Substitutions in a nanobody against a Serratia helix-turn-helix transcriptional regulator

Target sequence, possibly a single domain of the regulator: MTLISPGYPKGIIVKLYVYSRCSTLIIKAIACIAKAENVHCIDMGDVKNHDGSISSCHGEKDNDCMLIDMRVPDFEFFSSQHFFSMIYRCRIILMPDRFCLPLACCLKNYHANISVLPPFNSIEILKNNFQGIEWLPPGGMALSRSKVNVINDLLGEVSTTVSARKMGVSRKTVYSHRNVAFAKMGIKSKEDMLAKFFS

Starting nanobody (VHH) sequence: QVQLVETGGGLVQAGGSLRLSCAASGNISSIIAMGWFRQAPGKQRELVAAISRGGIIYYADSVKGRFTISRDNTKGSVYLQMNSLKPEDTAVYYCAAVARDSYGGLNRYWGRGTQVTVSS

Predicted structure:
């Protein structure tokens, strides 16, 4: 589904709403960068604690921006319609880890106001490019919708047979989608993916 | 909310066996995976073994063939059978659980840990 956000942001960022469940050191580093840019930084806590109110209140103004920490591998949450509705029409900076980077790139392709930080050196990149993130991920990094669906089925422990039936494809196609997605996500196997739940 | 309590740690001679148990309480139905981490002095914490509700199992390479993880789905319990123990297995072992909320978000829970000491 491709939706283009109405009214591309035209102003400089003056308020940054930070959504992260990570340590206060990351939040403080972001706040320091924002202060150097004369930007008011607001710690909003974990994005999962904001029951849809985000999209109606924050990040819709030309000078407001949401920074969302995707470095915790909550792939299912970040690929959900609930999350999509929360960020729709918002000016967004996504800060993914390697696991979530292909999904972040997928979201960027469907949402005009999304910028993505790399999963490495993200704080340094943000520091040097605060008002305009221009980092471009490697070509072909984004997951297709079909590959997102295959990964979500696997995370929900839906069998390959059921996943193939739901998608109207062969089991061989489901395995192919999974393997391509795994390569992009830096995952070697479903056992390795299980280990990511604990990160 | 999930709470985890480990039991079964102790002192054992090299080559011996030990069985760790972890009991979960609270919102057990939300748990999608349970596992064991360990941390030796001066070392980073590492995931040793994990098991999903659906039976996917992970083992760290260092323990494959020696350790067996299992769970009792009805009791919210996870077990780690540790055989052929080596002094290198000496660590504090932490039970861990991952629970899913209604939006697909993951929450992680940790026990207090139990000491395992393997003497030569």
């Amino acid at each position: 589904m491709t939706l283009i956000s109405p009214g591309y942001p035209k102003g400089i960022i003056v308020k940054l709403y930070v959504y992260s469940r990570c340590s206060t050191l990351i939040i403080k580093a972001i706040a320091c960068i924002a202060k150097a840019e004369n930007v008011h930084c607001i710690d909003m806590g974990d994005v999962k604690n904001h029951d849809g109110s985000i999209s109606s209140c924050h990040g819709e103004k030309d000078n407001d921006c949401m920074l969302i920490d995707m470095r915790v591998p909550d792939f299912e949450f970040f690929s959900s319609q609930h999350f999509f509705s929360m960020i729709y029409r918002c000016r967004i900076i996504l800060m993914p880890d390697r696991f979530c980077l292909p999904l972040a790139c997928c979201l960027k392709n469907y949402h005009a106001n999304i910028s993505v930080l790399p999963p490495f050196n993200s704080i340094e990149i943000l520091k040097n490019n605060f008002q305009g993130i221009e980092w471009l991920p490697p070509g072909g990094m984004a997951l297709s919708r079909s590959k997102v669906n295959v990964i979500n089925d696997l995370l929900g422990e839906v069998s390959t047979t059921v996943s193939a039936r739901k998608m109207g494809v062969s089991r061989k196609t489901v395995y192919s989608h999974r393997n391509v997605a795994f390569a992009k996500m830096g995952i070697k196997s479903k056992e390795d993916m299980l280990a990511k739940f604990f990160s | 909310q999930v709470q985890l309590v480990e039991t079964g740690g102790g002192l054992v001679q090299a080559g011996g066996s030990l069985r760790l148990s972890c009991a979960a309480s609270g919102n057990i139905s939300s748990i999608i995976a349970m596992g064991w981490f360990r941390q030796a002095p001066g070392k980073q914490r590492e995931l040793v073994a994990a098991i999903s509700r659906g039976g996917i199992i992970y083992y760290a390479d260092s323990v494959k063939g020696r350790f067996t993880i299992s769970r009792d789905n009805t009791k919210g319990s996870v077990y780690l059978q540790m055989n052929s123990l080596k002094p290198e297995d000496t660590a504090v072992y932490y039970c861990a659980a991952v629970a899913r909320d209604s939006y697909g978000g993951l929450n992680r829970y940790w026990g207090r840990g139990t000491q395992v000491t393997v003497s030569s």

Residues were numbered sequentially along each chain, not by an antibody scheme. The starting site centred on a largely hydrophobic helical patch of the target, formed by Leu194, Ala195, Phe197 and Phe198. Nanobody residues from the framework and all three complementarity-determining regions (CDRs) surrounded target Phe198. CDR2 also hydrogen-bonded to target Glu157, while CDR3 reached across to target Asp74, Glu76, Phe77 and His82.

All structures and effects on binding described here came from computation rather than measurement. Each variant was built on and compared with the baseline, meaning the best design up to that point.

Variant 1. Ile51Met was predicted to leave the stability of the complex about unchanged. In CDR2, the isoleucine only grazed target Leu194, and the methionine did the same. With so little contact, exchanging a branched hydrophobic side chain for a more flexible one probably mattered little to the interface. The starting design remained the baseline.

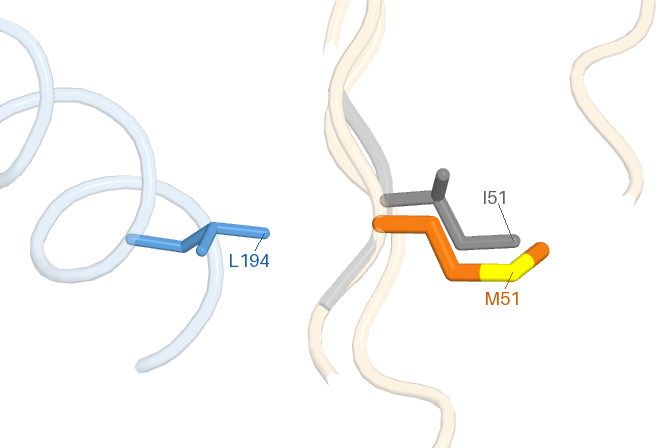
Ile51Met beside target Leu194, with the old side chain in gray, the new one in orange and the target in blue. These views use one predicted model apiece and draw its polar contacts as dashes; some don't hold up in repeat predictions, and the text doesn't count them.

Variant 2. Arg100Ile was predicted to destabilize the complex. The CDR3 arginine had formed a salt bridge with target Glu76 and a hydrogen bond to the backbone of target Leu155, whereas isoleucine scarcely reached Glu76. Nanobody Tyr103 also lost its contact with target Phe77, and nanobody Leu106 its backbone bond to target Asp74, although nanobody Arg108 gained a bond to the backbone of target Phe198. A short, nonpolar side chain seemed poorly matched to this acidic spot, and the arginine was kept.

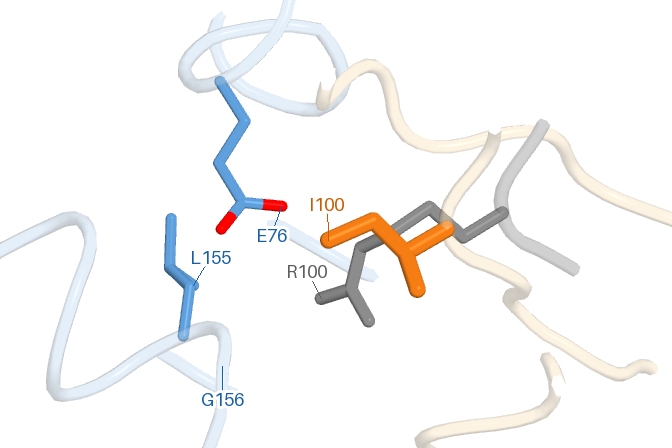
Arg100Ile with target Glu76, Leu155 and Gly156.

Variant 3. Ile56Gln, in CDR2, gave a complex predicted to be less stable. Isoleucine had rested against target Lys190, Glu191 and Leu194; glutamine retained the lysine and glutamate but lost the leucine. New backbone hydrogen bonds appeared from nanobody Arg53 to target Glu157 and from nanobody Gly104 to target Phe77. However, nanobody Ile32 and Val98 no longer lay against target Phe197, and nanobody Ser52 lost its bond to target Glu157. The polar amide probably loosened the hydrophobic fit along the helix, and it was not carried forward.

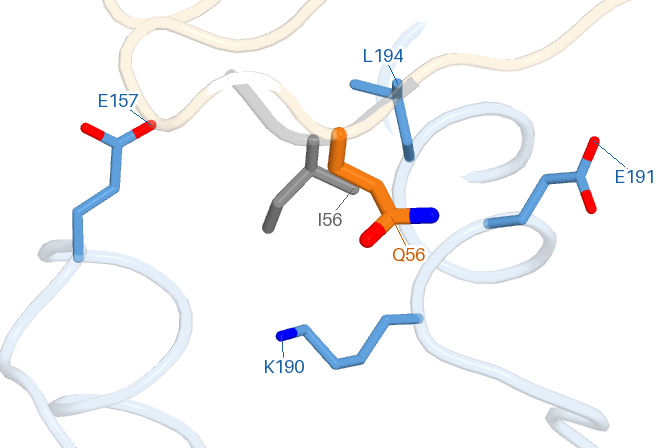
Ile56Gln among target Glu157, Lys190, Glu191 and Leu194.

Variant 4. Ile32Phe + Arg100Pro was predicted to destabilize the complex. In CDR1, phenylalanine lay against target Glu157 instead of target Phe197, which isoleucine had contacted. In CDR3, proline made no lasting contact, giving up the arginine's salt bridge and hydrogen bond. Nanobody Val98 also lost target Phe197, and nanobody Leu106 its backbone bond to target Asp74. Losing the arginine was a plausible cause, as in variant 2, but the two substitutions could not be separated. Neither was kept.

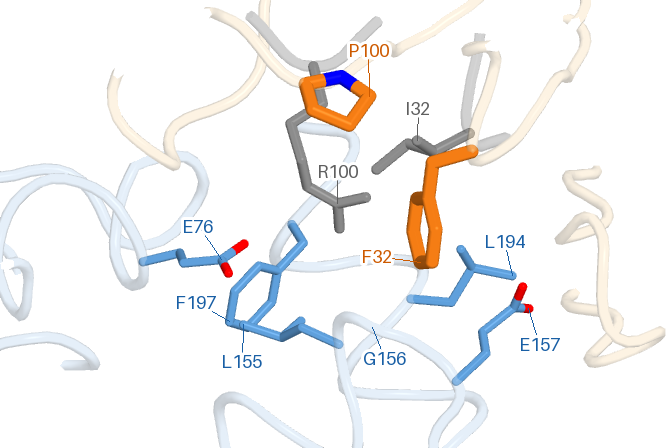
Ile32Phe + Arg100Pro with target residues including Glu76, Leu155, Glu157 and Phe197.

Variant 5. Gly105Leu was predicted to stabilize the complex. The CDR3 glycine had only skimmed target Lys48, Asp74 and Phe77, while leucine settled against the rings of target Tyr19 and Phe77. Nanobody Arg100 gained a salt bridge with target Asp74, and nanobody Asp101 now touched and hydrogen-bonded to target Tyr19. In exchange, the CDR2 bonds to target Glu157 and the arginine's bond to target Leu155 disappeared. Covering aromatic surface with a hydrophobic side chain, together with the new polar contacts, apparently outweighed those losses. This variant became the baseline.

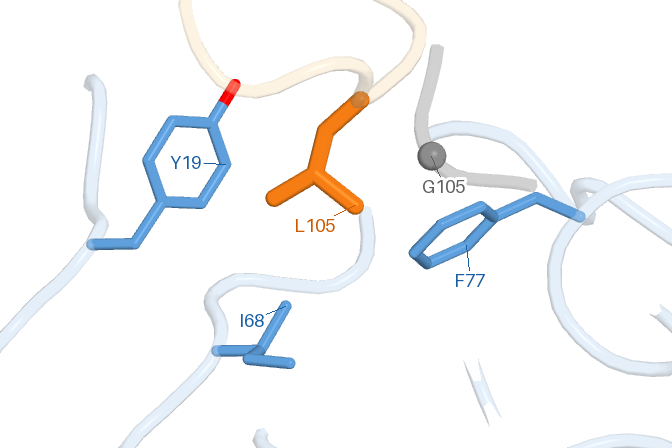
Gly105Leu with target Tyr19, Ile68 and Phe77, the previous nanobody superimposed on the new pose.

Variant 6. With Tyr103Thr, the predicted stability of the complex fell. In the new baseline, this CDR3 tyrosine lay among target Tyr19, Met44, His50, Gly52 and Ser53 and hydrogen-bonded to the Met44 backbone. Threonine contacted only target Phe77. The CDR2 bonds to target Glu157 returned, but nanobody Arg100 lost its bridge to target Asp74, and nanobody Asp101 lost target Tyr19. Threonine was probably too small to span the surface that the ring had covered, so the baseline stood.

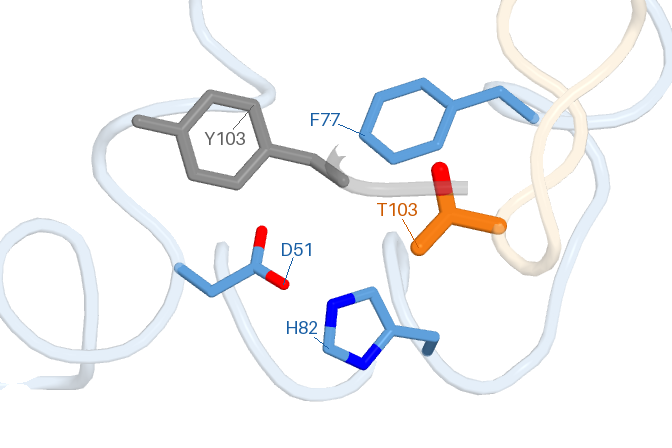
Tyr103Thr with target Asp51, Phe77 and His82, the previous nanobody overlaid on the new pose.

Variant 7. Arg100Ser was predicted to destabilize the complex. Arginine had bridged target Asp74 and Glu76, and serine found no steady partner. Nanobody Asp101 and Tyr103 both lost contact with target Tyr19, although the CDR2 bonds to target Glu157 reappeared. Since a small polar residue fared poorly here, as a hydrophobic one had, the position most likely depended on arginine's reach and positive charge. The serine was discarded.

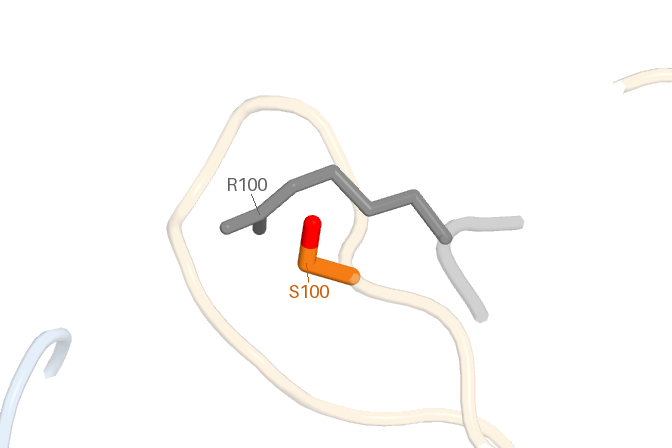
Arg100Ser with the previous nanobody superimposed on the new pose and no target residue near enough to be drawn.

Variant 8. For Arg108Leu, the prediction was a more stable complex. Near the end of CDR3, arginine had touched target Phe198 and Ser199 and hydrogen-bonded to the backbones of target Arg71, Phe197 and Ser199, but its charge sat close to that of target Arg71. Leucine kept only the contact with target Phe198. Relief of charge repulsion, along with a nonpolar neighbour for the ring, may have been worth more than the lost hydrogen bonds. Arg108Leu joined Gly105Leu in the baseline.

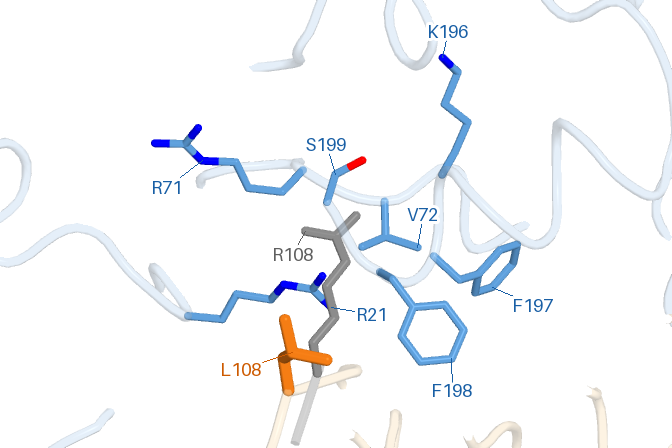
Arg108Leu with target residues including Arg21, Arg71, Phe197, Phe198 and Ser199.

Variant 9. Ile32Tyr was predicted neither to stabilize nor to destabilize the complex appreciably. Both side chains leaned on target Phe197 from CDR1. The position evidently had room for a ring, but the larger residue found no additional partner, and isoleucine was retained.

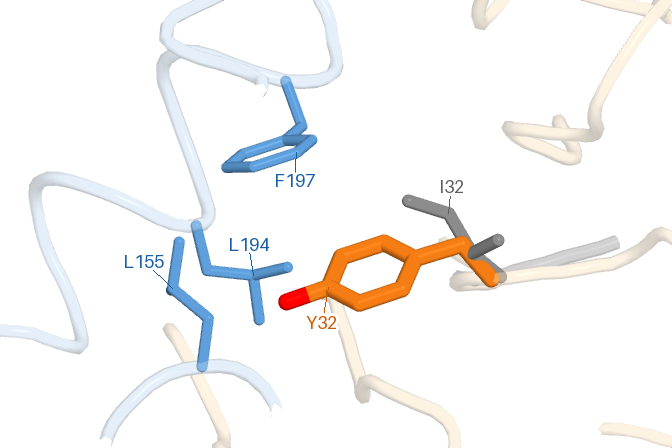
Ile32Tyr near target Leu155, Leu194 and Phe197.

Variant 10. Ala96Trp was predicted to destabilize the complex severely. Alanine, at the base of CDR3, had sat directly against target Phe198. With tryptophan, the nanobody could not be placed reliably on the target, so no new contacts could be read. A likely explanation was that the bulky indole occupied space needed by the target's phenylalanine. The alanine stayed.

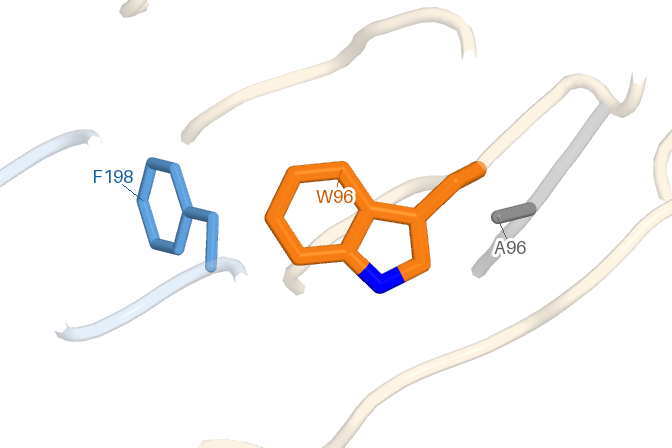
Ala96Trp with target Phe198.

Variant 11. Asp101Gly made little difference to the predicted stability. The CDR3 aspartate had touched and hydrogen-bonded to target Tyr19, whereas glycine made no persistent contact, and nanobody Tyr103 also lost Tyr19. These interactions apparently contributed little net benefit, perhaps because a surface hydrogen bond largely replaces one to water. The baseline was unchanged.

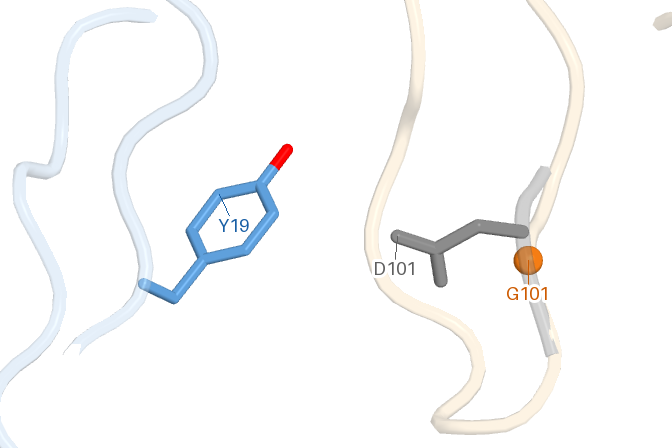
Asp101Gly beside target Tyr19.

Variant 12. Gly104Met was predicted to be roughly neutral for the complex. Glycine had made only glancing contact with target Asp74 and Phe77, while methionine extended from CDR3 onto target Phe77 and His82. Nanobody Gly54 regained its backbone bond to target Glu157, but nanobody Tyr103 lost its backbone bond to target His82. Gains and losses may have cancelled, and the substitution was not adopted.

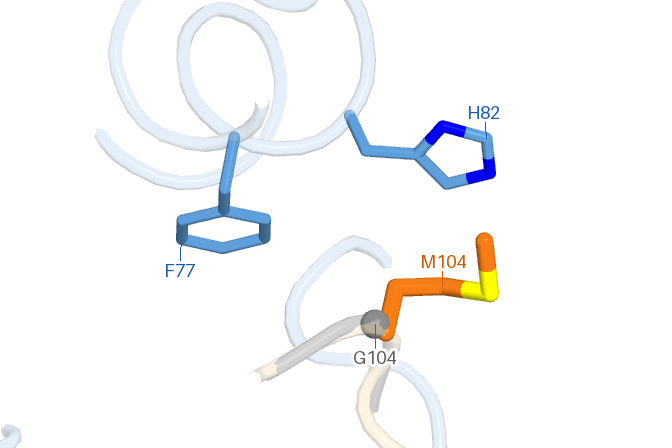
Gly104Met with target Phe77 and His82.

Variant 13. Leu106Gln brought a large predicted destabilization of the complex. This CDR3 leucine had lain against target Asp74 and Phe197, with its backbone bonded to target Tyr19. Glutamine kept Asp74 but lost Phe197, and its backbone bonded to target Lys48 instead. Nanobody Tyr103 lost contact with target Tyr19 as well. The leucine probably anchored the loop to the hydrophobic helical patch in a way that a polar side chain of similar size could not. It remained in the baseline.

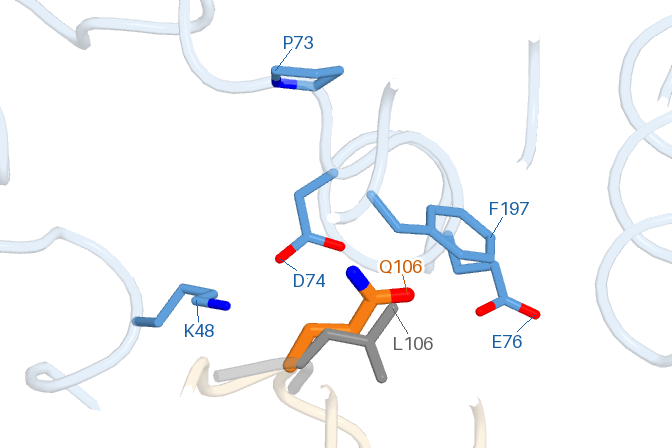
Leu106Gln with target Lys48, Pro73, Asp74, Glu76 and Phe197, the previous nanobody overlaid on the new pose.

Variant 14. Ile32Val + Tyr58Arg left the predicted stability about where it was. In CDR1, the shorter valine kept only marginal contact with target Phe197. In CDR2, arginine traded the tyrosine's contact with target Ala195 for one with target Glu191 and a salt bridge to target Asp192. Nanobody Leu47, in the framework, lost contact with target Phe198. The new charge pair may have offset the thinner hydrophobic contact, though neither substitution was tested alone. Neither was carried forward.

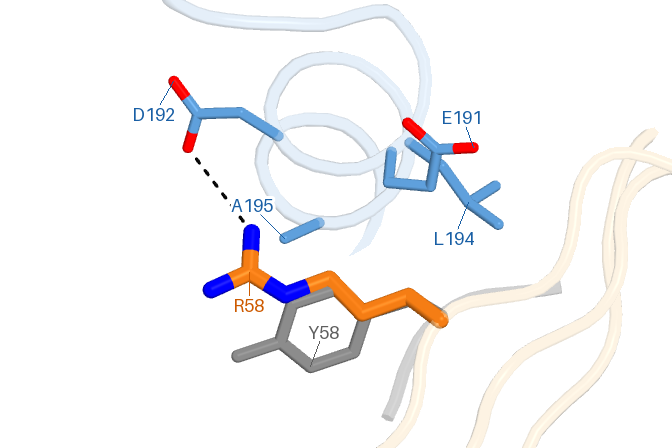
Tyr58Arg with target Glu191, Asp192, Leu194 and Ala195.

Variant 15. Tyr103Trp + Leu105Phe was predicted to stabilize the complex. At CDR3 position 103, tryptophan preserved the contacts with target Met44, Gly52 and Ser53, the hydrogen bond to the Met44 backbone and its own backbone bond to target His82. It gave up target Tyr19 but added target Val47, His50, Ile54 and Met86. At position 105, phenylalanine kept target Tyr19 and Phe77 and also reached target Ile68 and Met86. Nanobody Ser102 gained a hydrogen bond to target His50, while nanobody Asp101 no longer rested on target Tyr19. The larger aromatic side chains appeared to fill this mostly hydrophobic region more completely, although the gain could be assigned only to the pair. Both entered the baseline.

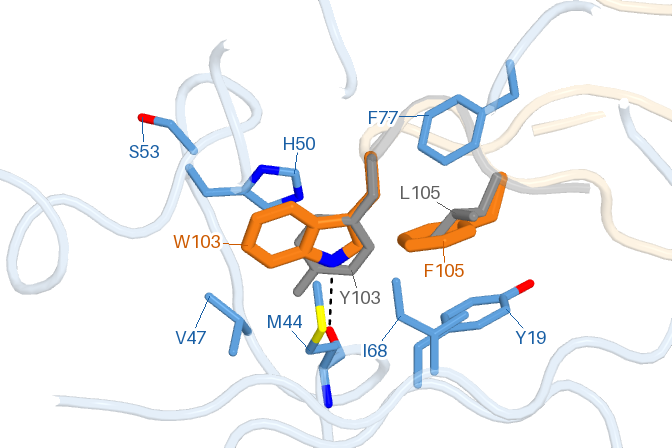
Tyr103Trp + Leu105Phe with target Tyr19, Met44, Val47, His50, Ser53, Ile68 and Phe77.

The best design overall was variant 15, which differed from the start by Tyr103Trp + Gly105Phe + Arg108Leu, position 105 having passed through leucine. It was predicted to form a far more stable complex than the starting nanobody, and its interface was modelled with confidence.

Final nanobody sequence: QVQLVETGGGLVQAGGSLRLSCAASGNISSIIAMGWFRQAPGKQRELVAAISRGGIIYYADSVKGRFTISRDNTKGSVYLQMNSLKPEDTAVYYCAAVARDSWGFLNLYWGRGTQVTVSS

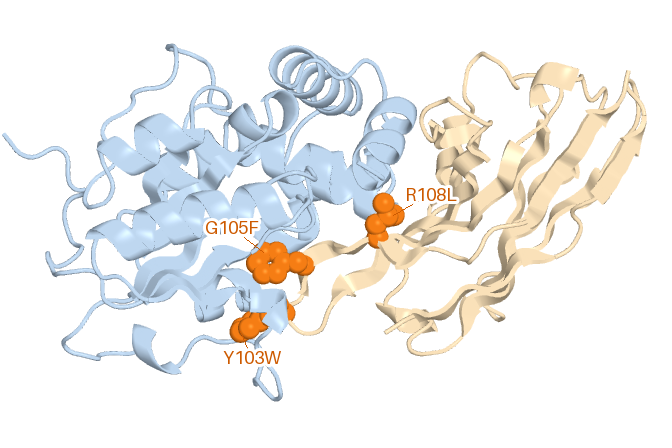
The whole final complex, with the target in pale blue, the nanobody in pale orange and the side chains that differ from the start as orange spheres.

Taken together, the predictions favored a binder that covered two hydrophobic regions of this target. At the helical patch, nanobody Ala33, Phe37, Leu47, Ala50, Ala96, Val98 and Leu108 enclosed target Phe198, with nanobody Ile56 on target Leu194 and nanobody Leu106 on target Phe197. Here they favored a small residue at position 96 and nonpolar side chains at 56, 106 and 108. At the region around target Tyr19, Met44, Ile68, Phe77 and Met86, they favored large aromatic residues at nanobody positions 103 and 105 together. At position 100, they favored a long, positively charged arginine to pair with target Asp74 and Glu76.

The predictions disfavored bulk at nanobody position 96, a polar amide at 56 or 106, a small residue at 103, loss of the arginine at 100 and a positive charge at 108 beside target Arg71. Positions 32, 51, 58, 101 and 104 each tolerated at least one substitution without a predicted gain, so an added contact or salt bridge did not by itself make a better design.